Reading a binder against a helix and a strand of a PrcB family protein

The surface in play is a corner of the target where a charged helix lies beside an exposed strand, with a few loop residues along the rim. The target is a protease complex subunit PrcB family protein from Eubacterium ventriosum, and the binder is a small protein that lays one strand and one helix over that corner. Every structure here is predicted, and every verdict on binding comes from judging those modelled interfaces, not from an experiment.

Target sequence: KDIDFTVVAEIEMPLEVKQIVEKRKEQPFKVTYSDNQYTYIIIGYGRQNHQDYSIKVNNLYETKNGIYIKTEFQGPKEYSNSENVTYPYIVVKIQQTDKSVIFSE

Starting binder sequence: QKKEETVLSLEAKNGRPSFTFTMYFPSSSPSSPSLSESDVEFLLLVLKILIARGRVKLRYRRAYDDIEIEFDVDEDNAEPVLRYIEALANR

Folding the sequences together gives this model.
Amino acid sequence: KDIDFTVVAEIEMPLEVKQIVEKRKEQPFKVTYSDNQYTYIIIGYGRQNHQDYSIKVNNLYETKNGIYIKTEFQGPKEYSNSENVTYPYIVVKIQQTDKSVIFSE
Amino acid sequence: QKKEETVLSLEAKNGRPSFTFTMYFPSSSPSSPSLSESDVEFLLLVLKILIARGRVKLRYRRAYDDIEIEFDVDEDNAEPVLRYIEALANR
């Protein structure tokens, strides 16, 4: 069953989520953070030596076993020789749930 | 399949609101998963955030051998508990 979700912009993230991302951003990570209203699914891809990466949510659905999320991490079509370090991540907000999240890829 | 993931969950409850944090590690294998020094430092930050909201339960679950353990965590035992989890995860 497909779930309504929002991709949360940096300026709209709760302070706790910002602190979590900032502390962990240099390494790939998968975490969730929930309050009474929302569950935030947070996926970081770690330190990258290039810019212009994109992250797309391909599927987000609920089963009796959990919440399934599939994302796609796409690099730029052409790598520059620039030394721009980036830390690509995505924050996905859904209605609060006690179910585990299953990262499929 | 997905049952092979190692999961560390933190839950702070003491009335409302409640907060949970879950960290997911890659599927278990002989060369993974382990808790690094940076993992412990990160988890200490998360614990500080959650302890401010209430009493924290830490649940560590490792699917490949069905280990599940739980601790009541506070400011005094947070680091010792994480070091124990670190040692368990790396053996």
């Amino acid at each position: 069953k497909d779930i309504d979700f929002t991709v949360v912009a940096e300026i709209e993230m709760p302070l706790e989520v910002k602190q979590i991302v900032e502390k962990r951003k240099e390494q790939p990570f998968k975490v969730t953070y929930s309050d009474n209203q929302y569950t935030y699914i947070i996926i970081g891809y770690g330190r990258q030596n290039h810019q212009d990466y994109s992250i797309k949510v391909n599927n987000l659905y609920e089963t009796k076993n959990g919440i399934y999320i599939k994302t796609e991490f796409q690099g730029p079509k052409e790598y520059s020789n620039s030394e721009n370090v980036t830390y690509p991540y995505i924050v996905v907000k859904i209605q609060q749930t006690d179910k585990s999240v299953i990262f499929s890829e | 399949q997905k049952k092979e993931e190692t999961v560390l969950s933190l839950e702070a409850k003491n009335g409302r609101p409640s907060f949970t944090f879950t960290m997911y590690f890659p599927s278990s294998s002989p060369s993974s998963p382990s808790l690094s020094e940076s993992d412990v430092e990160f988890l200490l930050l998360v614990l500080k955030i959650l302890i401010a909201r209430g009493r924290v339960k830490l649940r560590y679950r490792r699917a490949y051998d069905d280990i599940e353990i739980e601790f009541d965590v506070d400011e005094d035992n947070a680091e010792p508990v994480l070091r124990y989890i670190e040692a368990l995860a790396n053996r």

On the target, the helix offers E16, Q19, I20, K23 and R24, and the strand runs from K30 to S34, with V101 and F103 close by. The binder's second strand pairs with the target strand through the backbones of T20, T22 and Y24, while F21 and M23 rest on V31 and F21 also reaches I20. The side chain of Y24 covers K30, V101 and F103 and hydrogen-bonds to the backbone of V101. From the binder's first helix, F42 covers I20, K23 and R24, D39 forms a salt bridge with R24, R53 forms one with E16, and I49 sits against E16 and Q19.

Each variant below carries several mutations at once, so its result belongs to the set. If a variant is predicted to bind more tightly, it becomes the parent sequence for the next; otherwise the parent stays.

What happens when three nonpolar contacts are trimmed together, with F21T and Y24A on the binder's second strand and L45T on its first helix? This variant is predicted to bind much more weakly, and the parent stays. In the parent, F21 covers I20 and V31 of the target, and Y24 covers K30, V101 and F103. T21 only grazes K30 and V31, A24 touches nothing lasting, and T45 still rests on K23. The backbone pairing of T20 with S34 also disappears. The likely reason is the loss of two large aromatic side chains from a mostly nonpolar patch.

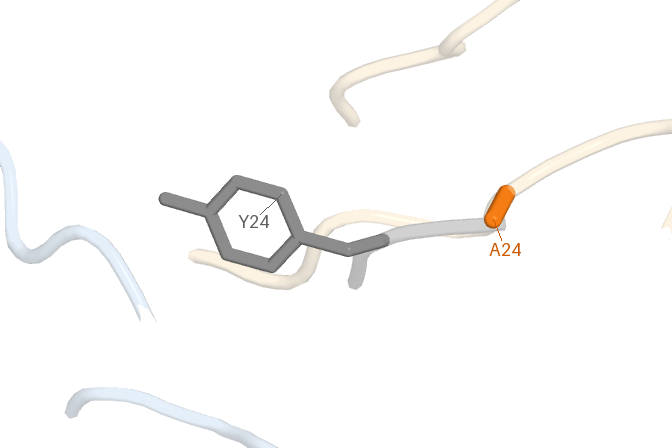
Y24A in close-up, with the old side chain gray and the new one orange; no target residue, which would be blue, lies close enough to be drawn. Throughout, dashed lines are the polar contacts of just the one model drawn; the text counts only contacts that most of the models share.

How does the strand respond to bulkier side chains, T20I and M23W, with E41V on the helix? The variant is predicted to bind much more weakly than the parent sequence. T20 pairs with the target's S34 through its backbone, M23 sits on V31, and E41 makes only slight contact with K23. The model gives no trustworthy placement for the new side chains, so their contacts can't be read. One plausible factor is size: tryptophan is much larger than the methionine that fits against V31.

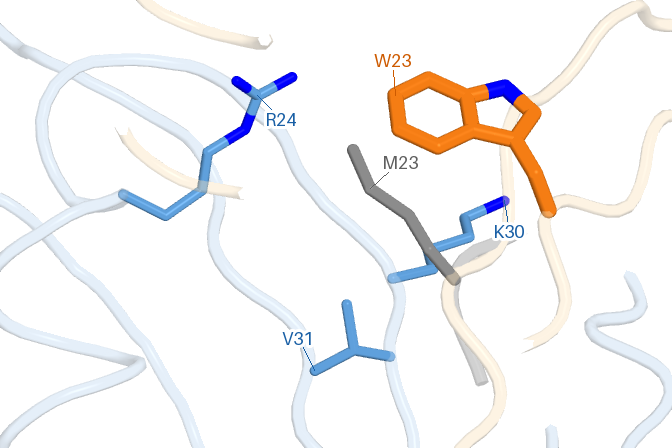
M23W in close-up, with the variant laid onto the earlier pose, near target residues R24, K30 and V31.

What if the changes stay on the binder's first helix, as E41Q, V46I and R53Y? Predicted binding is again much weaker, and the parent is kept. E41 and V46 have only light contact with K23 and I20 of the target, but R53 lies along E16 and forms a salt bridge with it. The variant's docking is too uncertain to show what replaces these contacts. Tyrosine is uncharged, so the loss of the attraction to E16 probably matters.

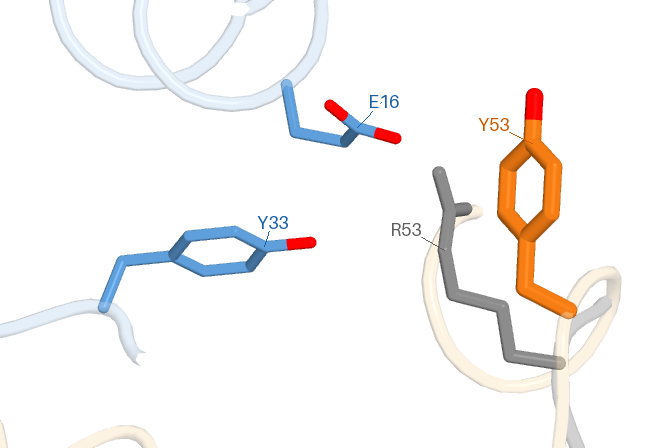
R53Y in close-up, with the variant laid onto the earlier pose, near target residues E16 and Y33.

What do S18P, in the loop leading into the second strand, and T20V and T22K, on the strand itself, do together? This variant is predicted to bind more tightly, and it becomes the new parent sequence. S18 gives up its backbone hydrogen bond to the target's N36, and P18 lightly touches S34 and D35 instead. V20 and K22 keep the backbone pairing with S34 and T32, and the side chain of K22 adds a hydrogen bond to S100. Neighboring P17 now reaches Q96, while R53 keeps its salt bridge with E16 but lies less closely along it. The longer, polar lysine reaching the loop may help, though the three mutations can't be separated.

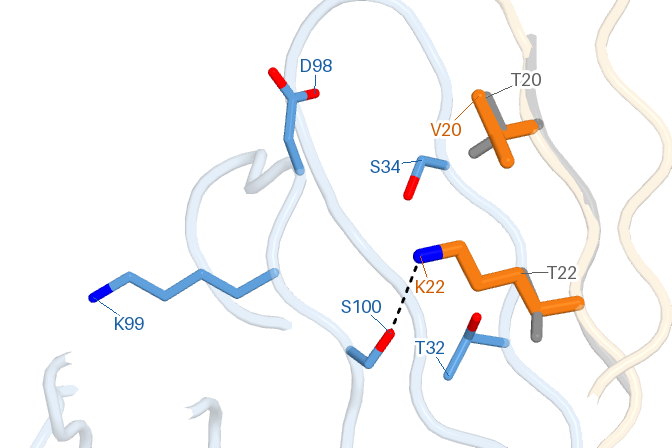
T22K and T20V in close-up, near target residues T32, S34, D98, K99 and S100.

Can the helix carry D39Y, I49V and L50Y? The variant is predicted to bind much more weakly, so the parent remains. D39 forms a salt bridge with the target's R24, I49 rests on E16 and Q19, and L50 just meets Y33. None of the new side chains can be placed with confidence. Since tyrosine has no negative charge to offer R24, losing that pairing is a reasonable suspect.

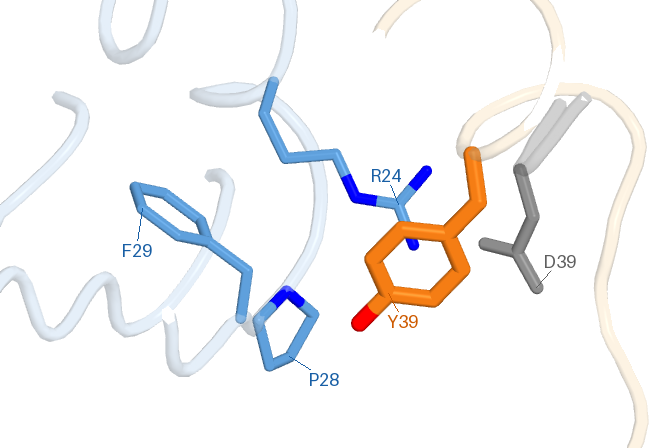
D39Y in close-up, with the variant laid onto the earlier pose, near target residues R24, P28 and F29.

Would more positive charge and a larger ring suit the site, through V20K on the strand and E41K and L50W on the helix? This variant is predicted to bind more weakly, though the drop is less severe than in the earlier failures. K20 keeps the backbone pairing with S34 and gains a salt bridge with D98, and W50 lies on Y33, where L50 hardly reached. In exchange, P17 loses Q96, I49 loses E16, and K41 finds no stable partner. K41 does put a positive charge near the target's K23, where repulsion could cost something, but the contacts don't settle the matter.

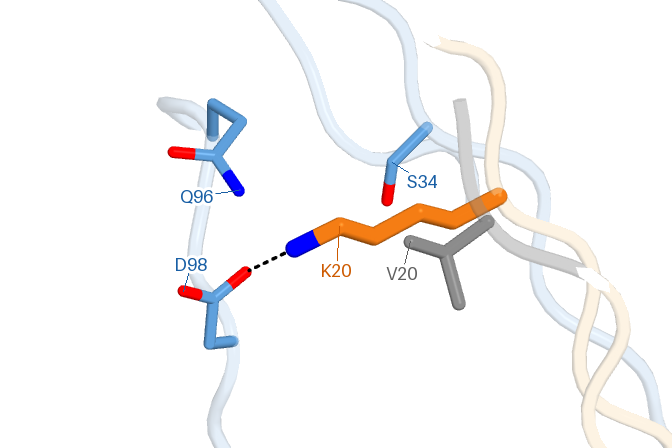
V20K in close-up, near target residues S34, Q96 and D98.

How do M23I on the strand and L45Y and R53E on the helix fare as a set? Binding is predicted to be much weaker, and the parent is unchanged. M23 sits on V31, L45 on K23, and R53 pairs with E16. The variant has no dependable docked position, so the new contacts stay unknown. The clearest problem is charge: E53 would bring a negative side chain toward the negative E16.

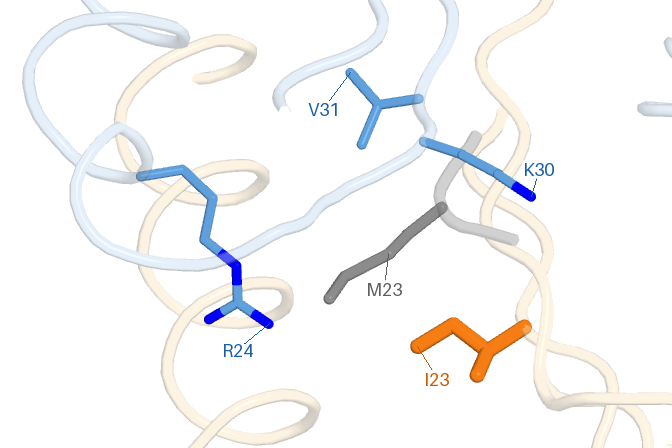
M23I in close-up, with the variant laid onto the earlier pose, near target residues R24, K30 and V31.

What about F19N at the start of the strand, with D39E and L50Q on the helix? The prediction is much weaker binding than the parent sequence. F19 lies over D35 and N36 of the target, D39 pairs with R24, and L50 has a slight contact with Y33. The model can't fix the variant on the target, so nothing firm can be said about the replacements. Asparagine is small and polar, and probably can't cover what the phenylalanine ring covered.

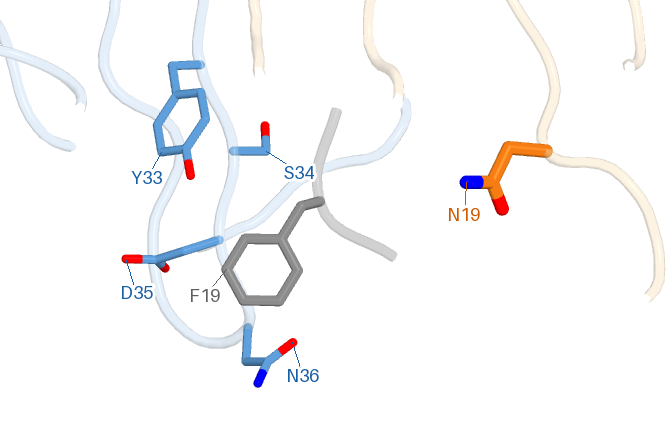
F19N in close-up, with the variant laid onto the earlier pose, near target residues Y33, S34, D35 and N36.

And R16N in the loop, F21N on the strand and F42Y on the helix? This variant is predicted to bind much more weakly, and the parent carries on. R16 has no lasting contact with the target, but F21 covers I20 and V31, and F42 covers I20, K23 and R24. The new pose is unreliable. Putting polar asparagine against I20 and V31 is the likeliest cost, although F42Y also alters a central contact.

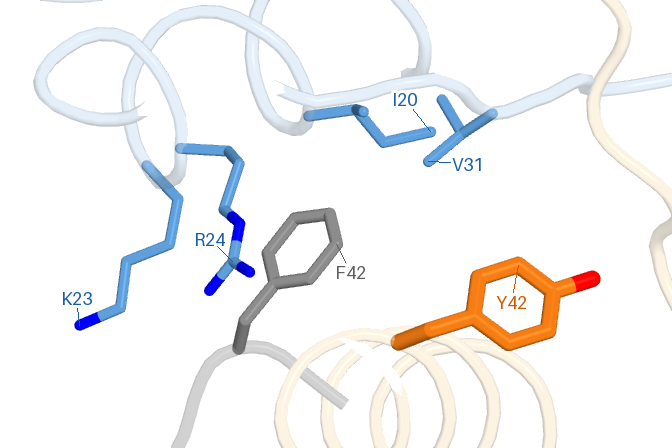
F42Y in close-up, with the variant laid onto the earlier pose, near target residues I20, K23, R24 and V31.

What follows from P18A in the loop, with F42W and I49S on the helix? Much weaker binding is predicted, and the parent stays. P18 has light contact with S34 and D35, F42 spans I20, K23 and R24, and I49 covers E16 and Q19. No convincing pose emerges for the variant. Serine is smaller and more polar than isoleucine, so it would probably cover the target helix poorly, while W42 may be too large for its place.

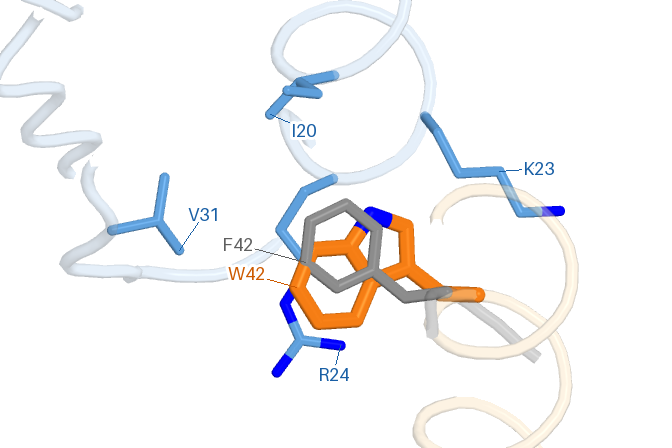
F42W in close-up, with the variant laid onto the earlier pose, near target residues I20, K23, R24 and V31.

Do closer substitutes on the helix, D39E, F42M and I49V, preserve the interface? The variant is predicted to bind much more weakly, so they aren't carried forward. Here the new contacts can be read. E39 keeps its negative charge but loses R24, M42 moves to R24, F29 and V31, and V49 touches Q19, I20 and K23 but no longer E16. R16 picks up a salt bridge with E16 and E5 a hydrogen bond to S100, while K22 loses S100 and P17 loses N36 and Q96. This looks like a shifted docking, perhaps because flexible methionine doesn't replace a flat aromatic ring.

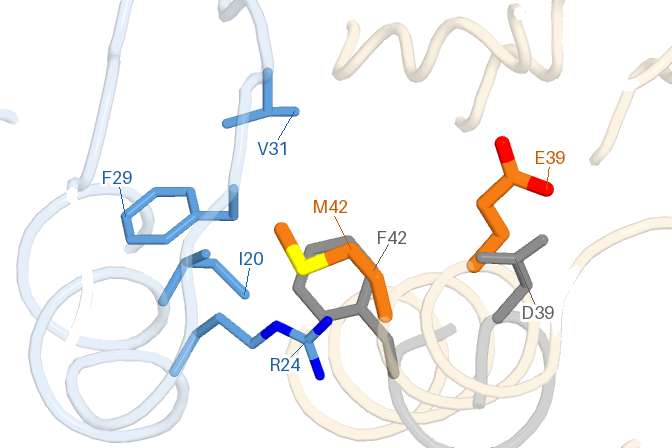
F42M and D39E in close-up, with the old binder laid onto the new pose, near target residues I20, R24, F29 and V31.

How does the same helix take S38H, D39W and F42Q? It is predicted to bind much more weakly than the parent sequence. S38 hydrogen-bonds to the target's Q27, D39 pairs with R24, and F42 lies across I20, K23 and R24. The modelled complex is too unsure to reveal new contacts. The set removes both the negative charge facing R24 and the ring beside it, which is probably enough to unsettle this end of the helix.

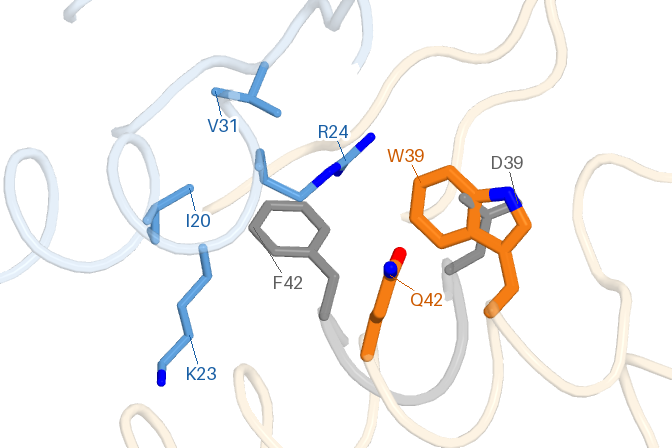
F42Q and D39W in close-up, near target residues I20, K23, R24 and V31.

What do K22N on the second strand, S38D on the helix and I69V on the fourth strand change? Very little: the variant is predicted to bind about as tightly as the parent, which is retained. N22 keeps the backbone pairing with T32, but its hydrogen bond to S100 gives way to one with T32. D38 still hydrogen-bonds to Q27, and residue 69 has no stable target contact in either form. The swaps keep polar side chains where polar contacts are made, which may be why so little moves.

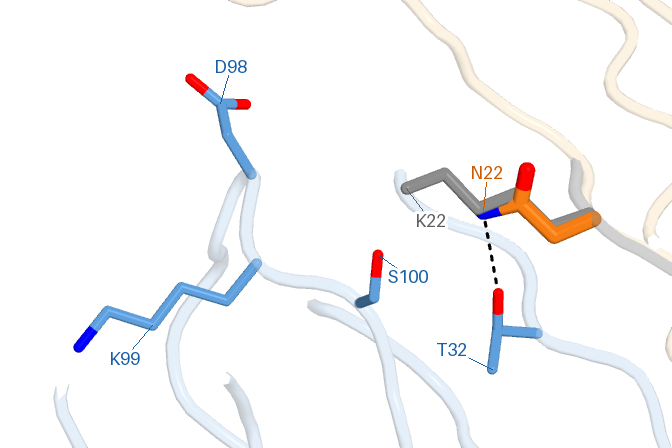
K22N in close-up, near target residues T32, D98, K99 and S100.

Does a smaller residue on the strand, F19S, combine well with larger ones on the helix, V46W and I49Y? This variant is predicted to bind much more weakly, leaving the parent in place. S19 touches Y33 rather than D35 and N36. W46 gains E16 and I20, but Y49 only brushes E16 and loses Q19, while L45 loses K23 and P17 loses Q96. Y24 gains T32. The added bulk on the helix may push its neighbors off their partners.

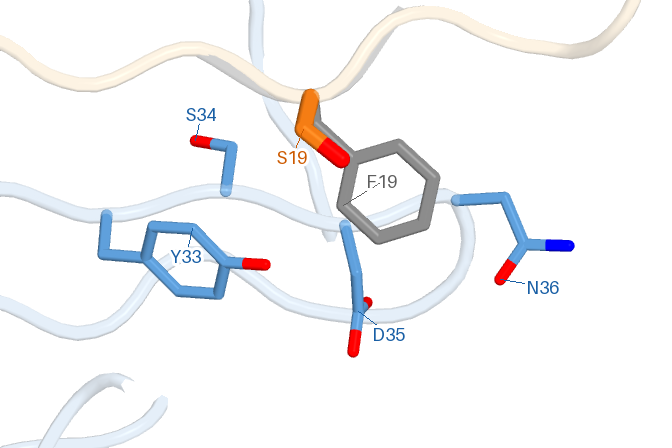
F19S in close-up, near target residues Y33, S34, D35 and N36.

What comes of R16F in the loop, M23V on the strand and R53Y on the helix? The variant is predicted to bind much more weakly, and the parent is kept. R16 has no firm contact to lose, M23 rests on V31, and R53 holds its salt bridge with E16. The new arrangement can't be trusted in detail. As Y53 is uncharged, the missing attraction to E16 is a likely contributor.

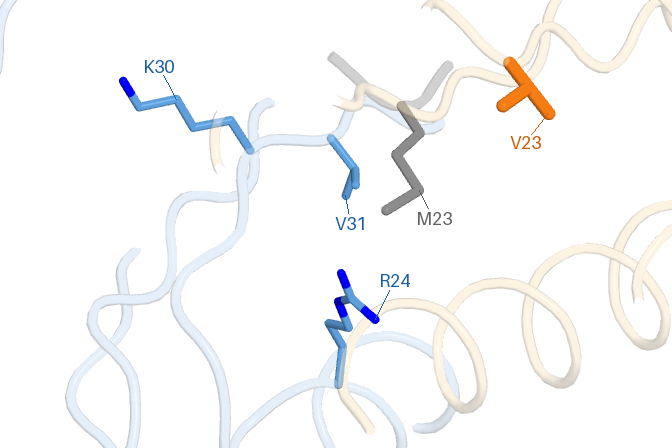
M23V in close-up, with the variant laid onto the earlier pose, near target residues R24, K30 and V31.

What is the effect of S32P, in the loop between the second strand and the first helix, with L50F and R53K on that helix? This variant is predicted to bind more tightly and replaces the parent sequence. F50 lies on the target's Y33, which L50 hardly reached. K53 keeps the salt bridge with E16 and also rests against E16 and Y33. Residue 32 has no stable target contact before or after, so any effect it has would be indirect. A nonpolar ring beside Y33 and a retained positive charge facing E16 offer a plausible explanation.

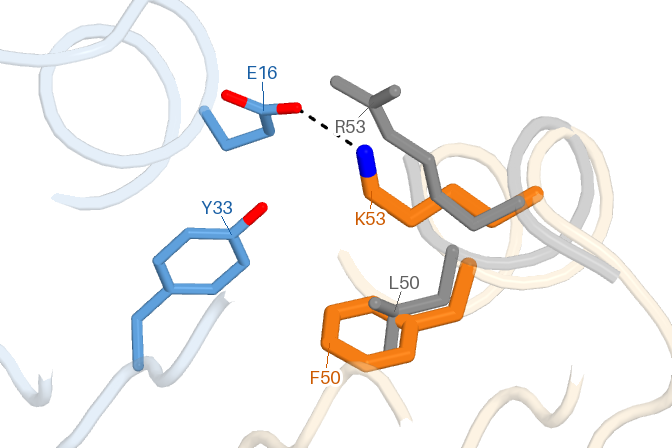
R53K and L50F in close-up, near target residues E16 and Y33.

That last variant is the best design overall, and it is predicted to bind much more tightly than the starting one. It differs by S18P, T20V, T22K, S32P, L50F and R53K.

Final binder sequence: QKKEETVLSLEAKNGRPPFVFKMYFPSSSPSPPSLSESDVEFLLLVLKIFIAKGRVKLRYRRAYDDIEIEFDVDEDNAEPVLRYIEALANR

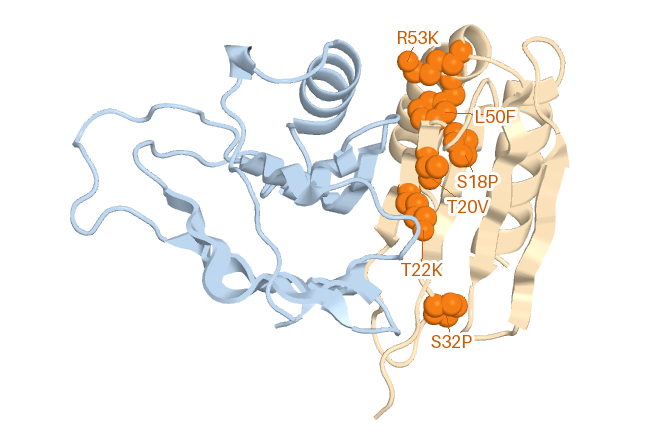
The whole final complex, with the target pale blue, the binder pale orange, and the side chains that differ from the start shown as orange spheres.

So what does this target want from a binder? The predictions favor a strand paired with T32 and S34 that keeps its large nonpolar side chains. F21 covers I20 and V31, and both polar replacements fall in much weaker variants. Y24 belongs to the same patch, though it is tested only once, alongside other mutations. M23 is best left alone: tryptophan, isoleucine and valine all appear in much weaker sets, so being nonpolar isn't evidently enough. F19 also looks worth keeping over asparagine or serine. At position 22, lysine and asparagine both serve.

On the helix, the predictions favor phenylalanine at 42 against I20, K23 and R24; tyrosine, tryptophan, methionine and glutamine all occur in much weaker variants. Aspartate at 39 suits R24, and even glutamate doesn't stand in for it in the sets tried. Isoleucine at 49 is preferred to valine, serine or tyrosine. Position 53 wants a positive charge facing E16, from arginine or lysine, and should avoid tyrosine and glutamate. Position 50 accepts phenylalanine beside Y33, but tryptophan makes the same contact in a weaker variant, so touching Y33 isn't sufficient by itself.

Around the rim, proline at 18 and valine at 20 come with a gain, while isoleucine or lysine at 20 comes with a loss. Because the mutations were always combined, these are preferences of whole sets, and the share owed to any single residue remains open.